# Nanobody mutations against an adenine-specific DNA methyltransferase

The site on this adenine-specific DNA methyltransferase from Enterobacteriaceae poses a problem of mixed chemistry. Acidic and basic side chains lie among small hydrophobic patches, so a binder must accommodate both charges while fitting closely against helices, strands and loops. The binder here is a 123-residue nanobody. Every structure and binding outcome described below is computed, not measured.

Target sequence: MSRFVLGNCIDVMTRIPDNAIDFILTDPPYLVGFRDRSGRTIAGDKTDEWLQPACNEMYRVLKKDALMVSFYGWNRVDRFMAAWKNAGFSVVGHLVFTKNYTSKAAYVGYRHECAYILAKGRPRLPQNPLPDVLGWKYSGNRHHPTEKPVTSLQPLIESFTHPNAIVLDPLCETQHNGSYVVMIVML

Starting nanobody: QVQLVESGGGLVQAGGSLRLSCAASGRTFSLAIMGWFRQAPGKERESVAAISIELDLTHYADSVKGRFTISRDNSKNTVYLQMNSLKPEDTAVYYCAANDERPGRRPSYADYWGQGTQVTVSS

Backbone model:
């Protein structure tokens, strides 16, 4: 069902055929500070140098007329938007996931996550579109709503895919020892 | 380098079946993807099916889903395309193709190509 492949996300994606993935769901904030297979750190200005190659690979492996949902750093949206568009994606929507708690406080208390919906080609519209404001936390919060609330993301998978769909998350886990976990899920 | 040799093409009646084979030789240890393209007269070459060497992932063109199956034999570096329920519109030259593990390849690009094998489906 699920596969977790250890390695640099770009290197792992080179092993995936063109147009093989039904849906991409990814959290690019892990792209900041991204390390390649050789262990070189991509930090600060160099984070953008590998962002475009990663987006190019995500576009290549995504099926024609399919969607990607990508979280992003709001303070770096210009960098993400450029990389998505240069790879060939069209921006087709935006999602907000509300939290019932403050996850970070600075000038304001942050109480949401947000993601863009991106398209390769012209995906069909869903018959029953999700609302663009969703909850971040599900009932049964056993491990506290920290990093990856799978139950908050399940409606996206159900709305944007089908049975036996192949879902890719090329940045499933934070870097350790210069490696990433790439998750490939057959539903 | 890598050499790809196709076999199994021919003439078949509509509704029939064919099995194409592609044997890879040479420096095959770096191959990441193998697959099949086809080109009908007057049309652009199109991807038909592809398989990941290590990830057990496949892709099929919409026009062949449910009718064609790609598979491989690791011990022989051979991929197969089982083509069932053939239609006249499947008539084309079928090319085996393969890619090394590397980023940045163009869509529908392959590092290595076979010479092609003709498949003709009569109505």
């Amino acid at each position: 069902m699920s596969r977790f492949v250890l390695g640099n996300c770009i290197d792992v994606m080179t092993r995936i055929p063109d147009n093989a993935i039904d849906f991409i769901l990814t959290d690019p904030p892990y792209l900041v500070g991204f390390r390649d297979r050789s262990g070189r750190t991509i930090a600060g200005d160099k984070t953008d140098e590998w962002l475009q190659p990663a987006c190019n690979e995500m576009y290549r492996v995504l099926k024609k007329d399919a969607l990607m949902v990508s979280f992003y750093g709001w303070n770096r949206v210009d960098r993400f938007m450029a990389a998505w568009k240069n790879a060939g994606f069209s921006v087709v929507g935006h999602l907000v996931f509300t939290k019932n708690y403050t996850s970070k406080a600075a000038y304001v208390g942050y109480r949401h996550e947000c993601a863009y919906i991106l398209a390769k080609g012209r995906p069909r519209l869903p018959q029953n579109p999700l609302p663009d404001v969703l909850g971040w936390k599900y009932s049964g919060n056993r491990h506290h709503p920290t990093e990856k609330p799978v139950t908050s993301l399940q409606p996206l998978i159900e709305s944007f895919t089908h049975p036996n769909a192949i879902v890719l998350d090329p940045l499933c886990e934070t870097q350790h020892n210069g490696s990433y976990v790439v998750m490939i899920v057959m539903l | 380098q890598v050499q790809l040799v196709e076999s199994g093409g021919g003439l078949v009646q509509a509704g029939g079946s064919l099995r194409l084979s592609c044997a890879a030789s040479g420096r095959t240890f770096s191959l990441a993807i193998m697959g099949w393209f086809r080109q009908a007269p007057g049309k652009e070459r199109e991807s038909v099916a592809a398989i990941s060497i290590e990830l057990d992932l496949t892709h099929y063109a919409d026009s062949v889903k449910g009718r064609f199956t790609i598979s491989r034999d690791n011990s022989k570096n051979t991929v197969y395309l089982q083509m069932n329920s053939l239609k006249p519109e499947d008539t084309a030259v079928y090319y085996c193709a393969a890619n090394d593990e590397r980023p940045g390849r163009r869509p529908s690009y392959a590092d290595y190509w076979g010479q092609g094998t003709q498949v003709t489906v009569s109505s």

Residues are numbered sequentially along each chain, without an antibody numbering scheme. Each mutant is made from and compared with the template, the best design so far.

## 1. L55G

In CDR2, the binder's Leu55 lies against target Arg15 and forms a backbone hydrogen bond to target Arg3. With glycine here, the modelled interaction gets weaker. The mutant cannot be placed reliably on the target, so its contacts are unknown. Losing the leucine's nonpolar surface and loosening the loop are both plausible causes.

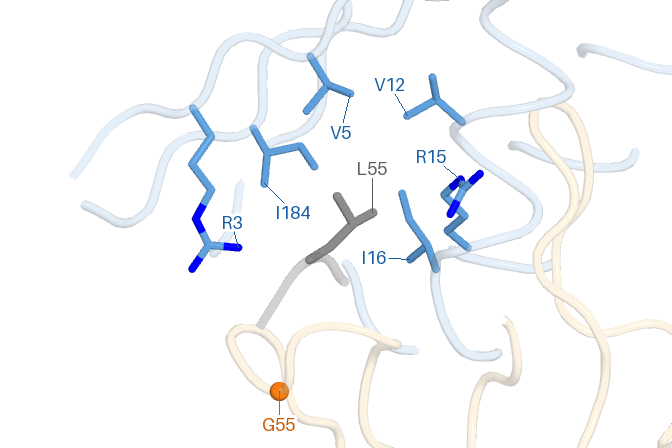
Close-up of L55G laid onto the template's pose, with the old side chain gray, the new residue orange and target residues, including Arg3 and Arg15, blue. Here and below, any dashes link polar atoms that lie close in one sampled model; the discussion ignores those that don't recur across predictions.

## 2. A50G

Ala50, also in CDR2, rests its methyl group on the ring of target Pro17. The glycine mutant is predicted to bind worse. Again no dependable binding arrangement emerges. The methyl may fill a small space at the interface or steady the nanobody's own backbone.

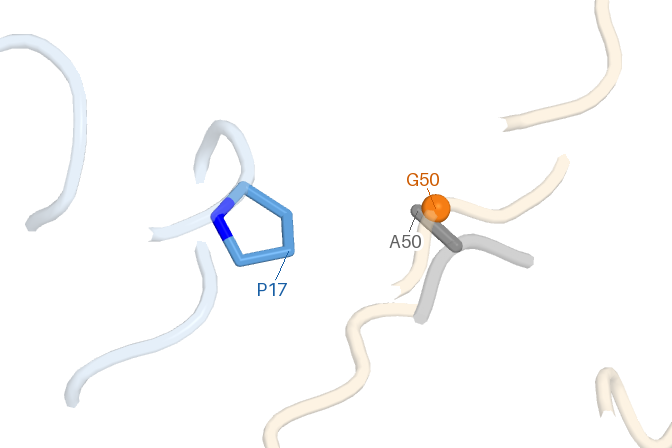
Close-up of A50G with target Pro17.

## 3. E101K

Glu101 in CDR3 forms a salt bridge with target Arg15. Reversing its charge is predicted to boost binding, and the mutant becomes the template. Lys101 sits near the like-charged Arg15, which would ordinarily be unfavorable, so the contacts do not explain the gain. The original salt bridge appears dispensable.

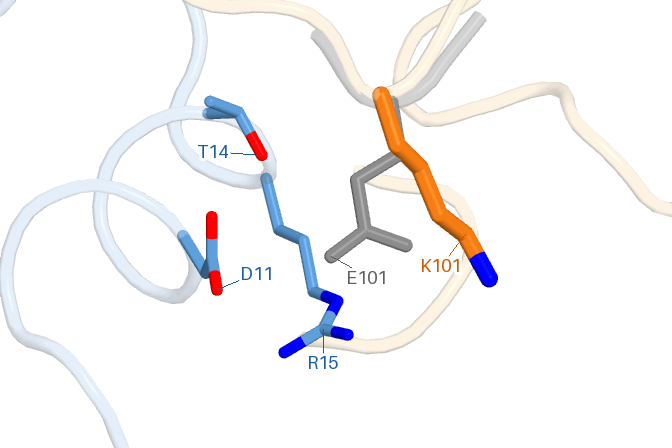
Close-up of E101K with target Asp11, Thr14 and Arg15.

## 4. P103K

In the new template, CDR3's Pro103 lies against the target's helical residues Ile10, Thr14 and Glu57. Computed binding goes down with lysine in its place. Lys103 finds no lasting partner, and in CDR2, Glu54 loses its packing on target Arg15 and His59 its packing on target Ala20. These distant changes suggest that the proline helps seat the whole binder.

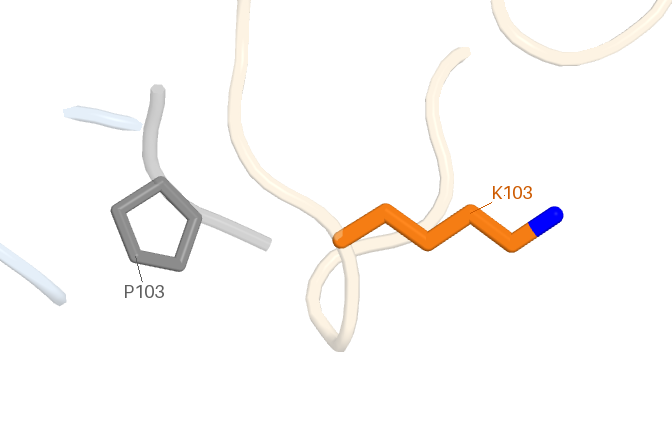
Close-up of P103K, with the template laid onto the mutant's pose and no target residue near enough to draw.

## 5. K101I

Lys101 places a positive charge beside target Arg15. The isoleucine mutant comes out behind in the prediction. Ile101 packs against Arg15, but the binder's Glu54 stops doing so, and Pro103 parts from target Glu57. The branched side chain may displace its neighbors, although why lysine outperforms both glutamate and isoleucine remains unclear.

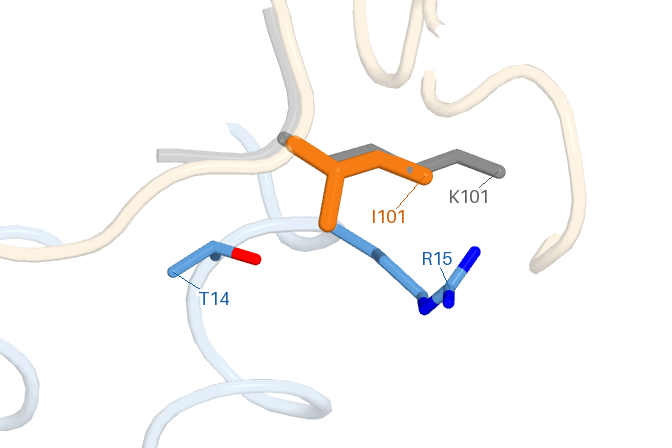
Close-up of K101I with target Thr14 and Arg15.

## 6. G104R

Gly104 in CDR3 hydrogen-bonds through its backbone to target Glu57. With arginine, the modelled interaction gets stronger, and this mutation joins E101K in the template.

Arg104 donates a hydrogen bond to the backbone of target Thr14 and lies along target Arg60. These additions probably outweigh both the repulsion between the arginines and the packing lost elsewhere, as Ala50 leaves target Pro17 and Pro103 leaves target Ile10 and Glu57. Arginine suits such a role because its long side chain can pack against a neighbor while its tip reaches a backbone carbonyl.

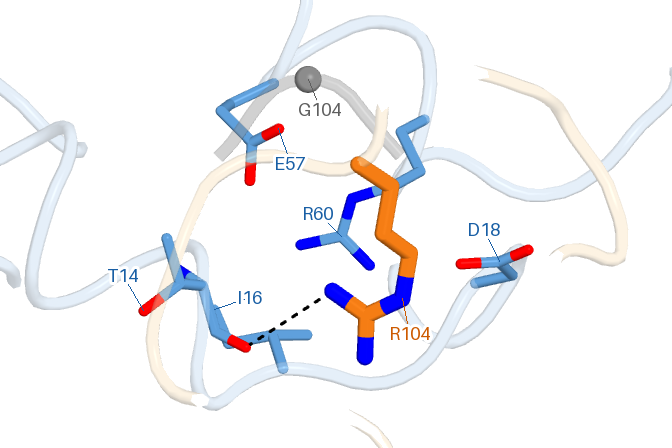
Close-up of G104R with target Thr14, Asp18, Glu57 and Arg60.

## 7. R102G

Arg102 in CDR3 only grazes target Thr14. Replacing it with glycine is predicted to diminish binding. Gly102 gains a backbone hydrogen bond to Thr14, so the contacts give no reason for the decline. One possibility is that glycine makes the loop too flexible.

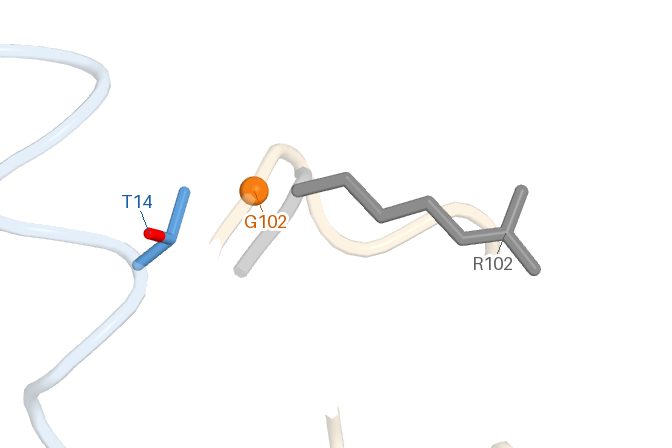
Close-up of R102G with target Thr14.

## 8. P103S

Pro103 now packs against target Thr14 alone. The serine mutant is predicted to bind far worse. Ser103 scarcely reaches Thr14, the neighboring Arg104 loses its hydrogen bond to that residue, and Lys101 moves away from target Arg15. Ala50 regains target Pro17, but this does not compensate. Proline's ring restricts the backbone and probably holds CDR3 in a shape that presents Arg104 to the target.

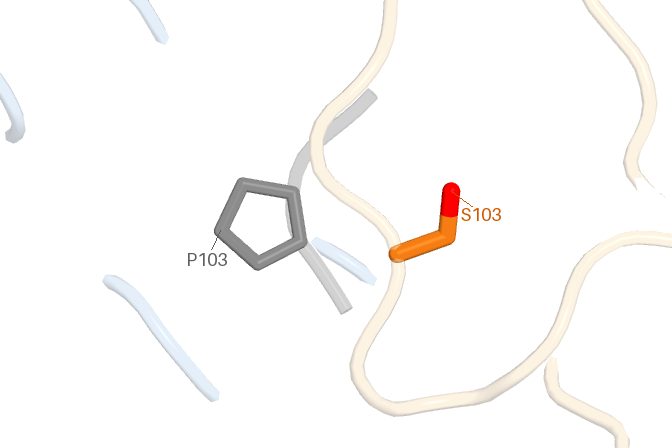
Close-up of P103S, with the template laid onto the mutant's pose and no target residue near enough to draw.

## 9. N99K

Asn99, early in CDR3, has no persistent contact with the target. With lysine, computed binding goes down sharply. Lys99 forms a salt bridge with target Asp18, and Pro103 recovers target Ile10. However, the new charge also lies near target Arg60, and Arg104 loses both its packing on Arg60 and its hydrogen bond to target Thr14. The salt bridge seems to come at the cost of more valuable contacts.

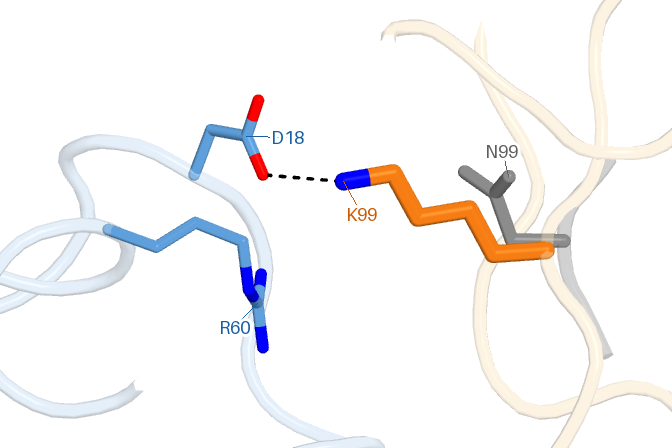
Close-up of N99K with target Asp18 and Arg60.

## 10. P103A

This mutation exchanges Pro103, which rests on target Thr14, for alanine. The modelled interaction gets much weaker. Ala103 has no stable contact, Arg104 again loses its bond to Thr14, and the binder's Ile33 leaves target Ile16. Added packing of Ala50 on target Pro17 and of Arg105 on target Arg60 does not offset this. Since small nonpolar, small polar and long charged replacements all fall short, the ring itself is likely what matters.

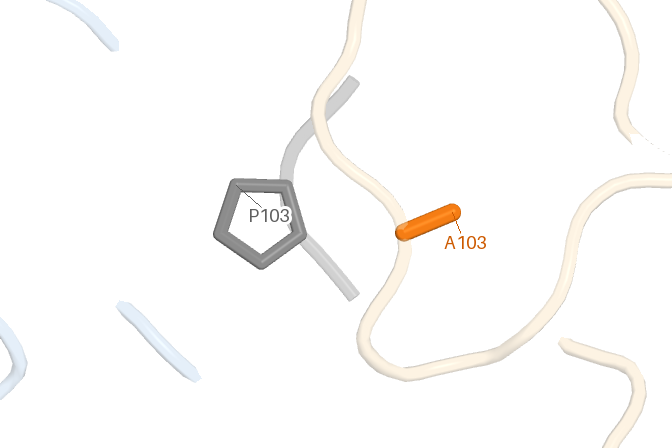
Close-up of P103A, with the template laid onto the mutant's pose and no target residue near enough to draw.

## 11. S52F

Ser52 in CDR2 hydrogen-bonds to the backbone of target Arg15 and sits against target Pro17. Phenylalanine comes out far behind in the prediction. No trustworthy docked structure is obtained. The aromatic side chain cannot supply the hydroxyl's hydrogen bond and is probably too bulky for a position so near the target's backbone.

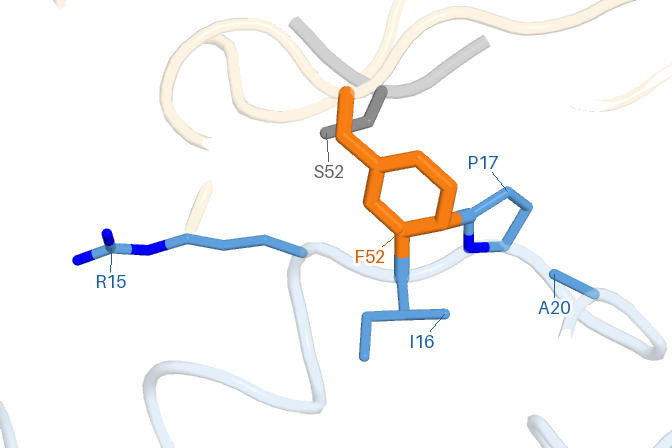
Close-up of S52F with target Arg15, Ile16, Pro17 and Ala20.

## 12. I33V

Ile33 in CDR1 spans target Arg15, Ile16 and Pro17. Valine, one carbon smaller, is predicted to bind better and is carried forward with E101K and G104R. Val33 keeps Arg15 and Pro17 but gives up Ile16, while Ala50 returns to Pro17. The shorter side chain may let the target loop settle more snugly between CDR1 and CDR2.

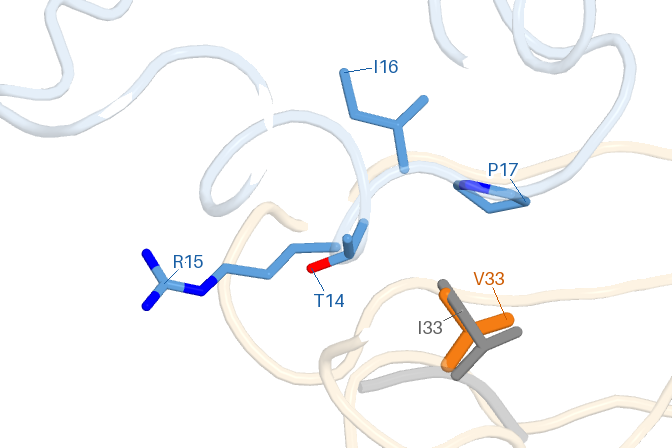
Close-up of I33V with target Thr14, Arg15, Ile16 and Pro17.

## 13. N99K

In the Val33 template, Asn99 still lacks a regular partner on the target. Lysine here is predicted to diminish binding, by a smaller margin than in mutant 9. Lys99 again pairs with target Asp18 near target Arg60, and Pro103 gains target Ile10. Arg104 loses its bond to target Thr14, and Ala50 slips off target Pro17. The repeated pattern suggests that Lys99 and Arg104 compete for the region around Arg60.

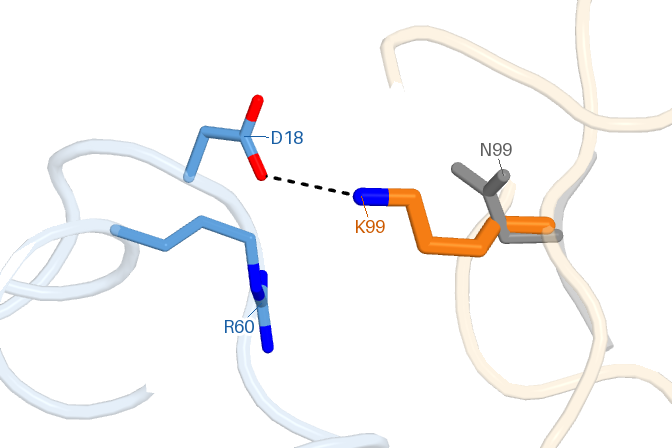
Close-up of N99K in the Val33 template, with target Asp18 and Arg60.

## 14. R102G

Arg102 makes only glancing contact with target Thr14 in this template too. Computed binding goes down with glycine. The backbone hydrogen bond from Gly102 to Thr14 reappears, but Pro103 no longer packs on Thr14, and Arg104 loses its backbone bond to target Glu57. This supports the inference that position 102 helps shape the loop.

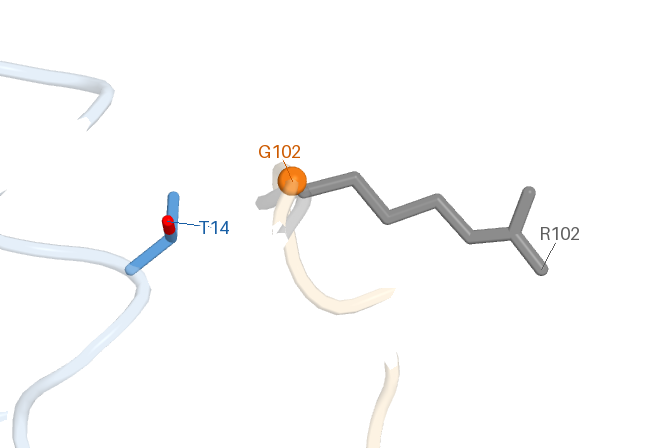
Close-up of R102G in the Val33 template, with target Thr14.

## 15. P103S

Serine replaces Pro103, the packing partner of target Thr14, now in the presence of Val33. The mutant is predicted to bind much worse. Ser103 only brushes Thr14, and Arg104 loses its hydrogen bonds to both Thr14 and target Glu57. Lys101 gains a backbone bond to Thr14 and Ser52 gains packing on target Pro17, but neither appears to make up for the disturbed loop.

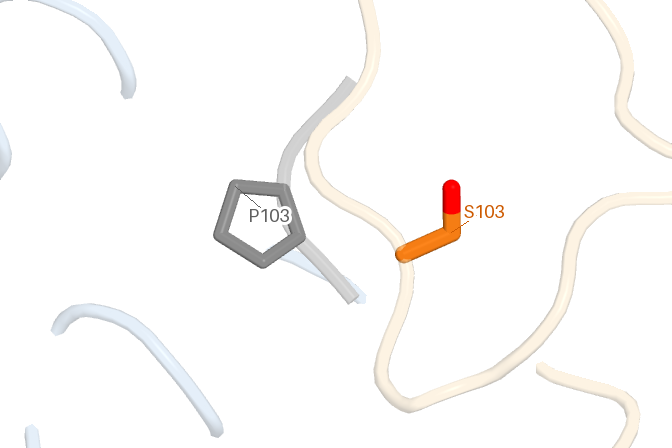
Close-up of P103S, with the Val33 template laid onto the mutant's pose and no target residue near enough to draw.

## Final design and preferences of the site

The best design is mutant 12, carrying I33V/E101K/G104R. It is predicted to bind far better than the starting nanobody, with moderate confidence in the modelled interface.

Final nanobody: QVQLVESGGGLVQAGGSLRLSCAASGRTFSLAVMGWFRQAPGKERESVAAISIELDLTHYADSVKGRFTISRDNSKNTVYLQMNSLKPEDTAVYYCAANDKRPRRRPSYADYWGQGTQVTVSS

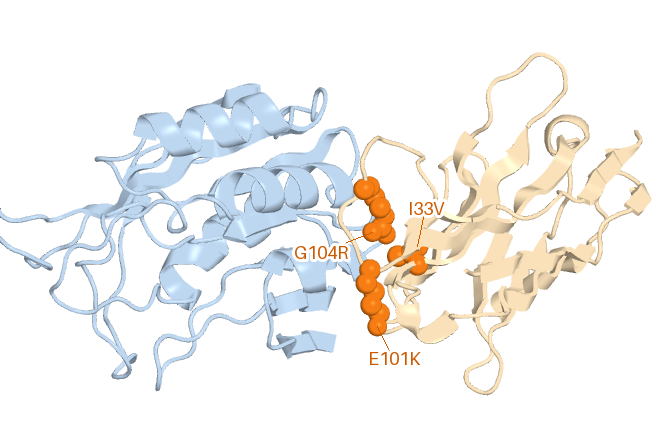
The final complex, with the target pale blue, the binder pale orange and the side chains of I33V/E101K/G104R as orange spheres.

The interface centers on the target's stretch from Thr14 to Ala20. Around its Arg15 and Pro17, the predictions favor compact nonpolar binder residues, valine at 33 and alanine at 50, together with a small hydrogen-bonding serine at 52 and leucine at 55. Several positions that were never mutated complete the surface. The binder's Ala32 packs on target Arg15, Glu54 forms a salt bridge with it, and Leu57 covers target Ile16, Ile166 and Ile184. His59 and Ser108 hydrogen-bond to target Asn19 and Asp18, respectively.

In CDR3, the predictions favor a rigid proline at 103 followed by arginine at 104, which links target Thr14, Glu57 and Arg60. They also prefer lysine at 101, for reasons the contacts leave open. They disfavor glycine at 50, 55 or 102, a bulky aromatic at 52, lysine at 99 and every tested replacement of Pro103. At this site, computed binding tolerates nearby like charges, whereas a new salt bridge or hydrogen bond is a poor trade if it dislodges Arg104.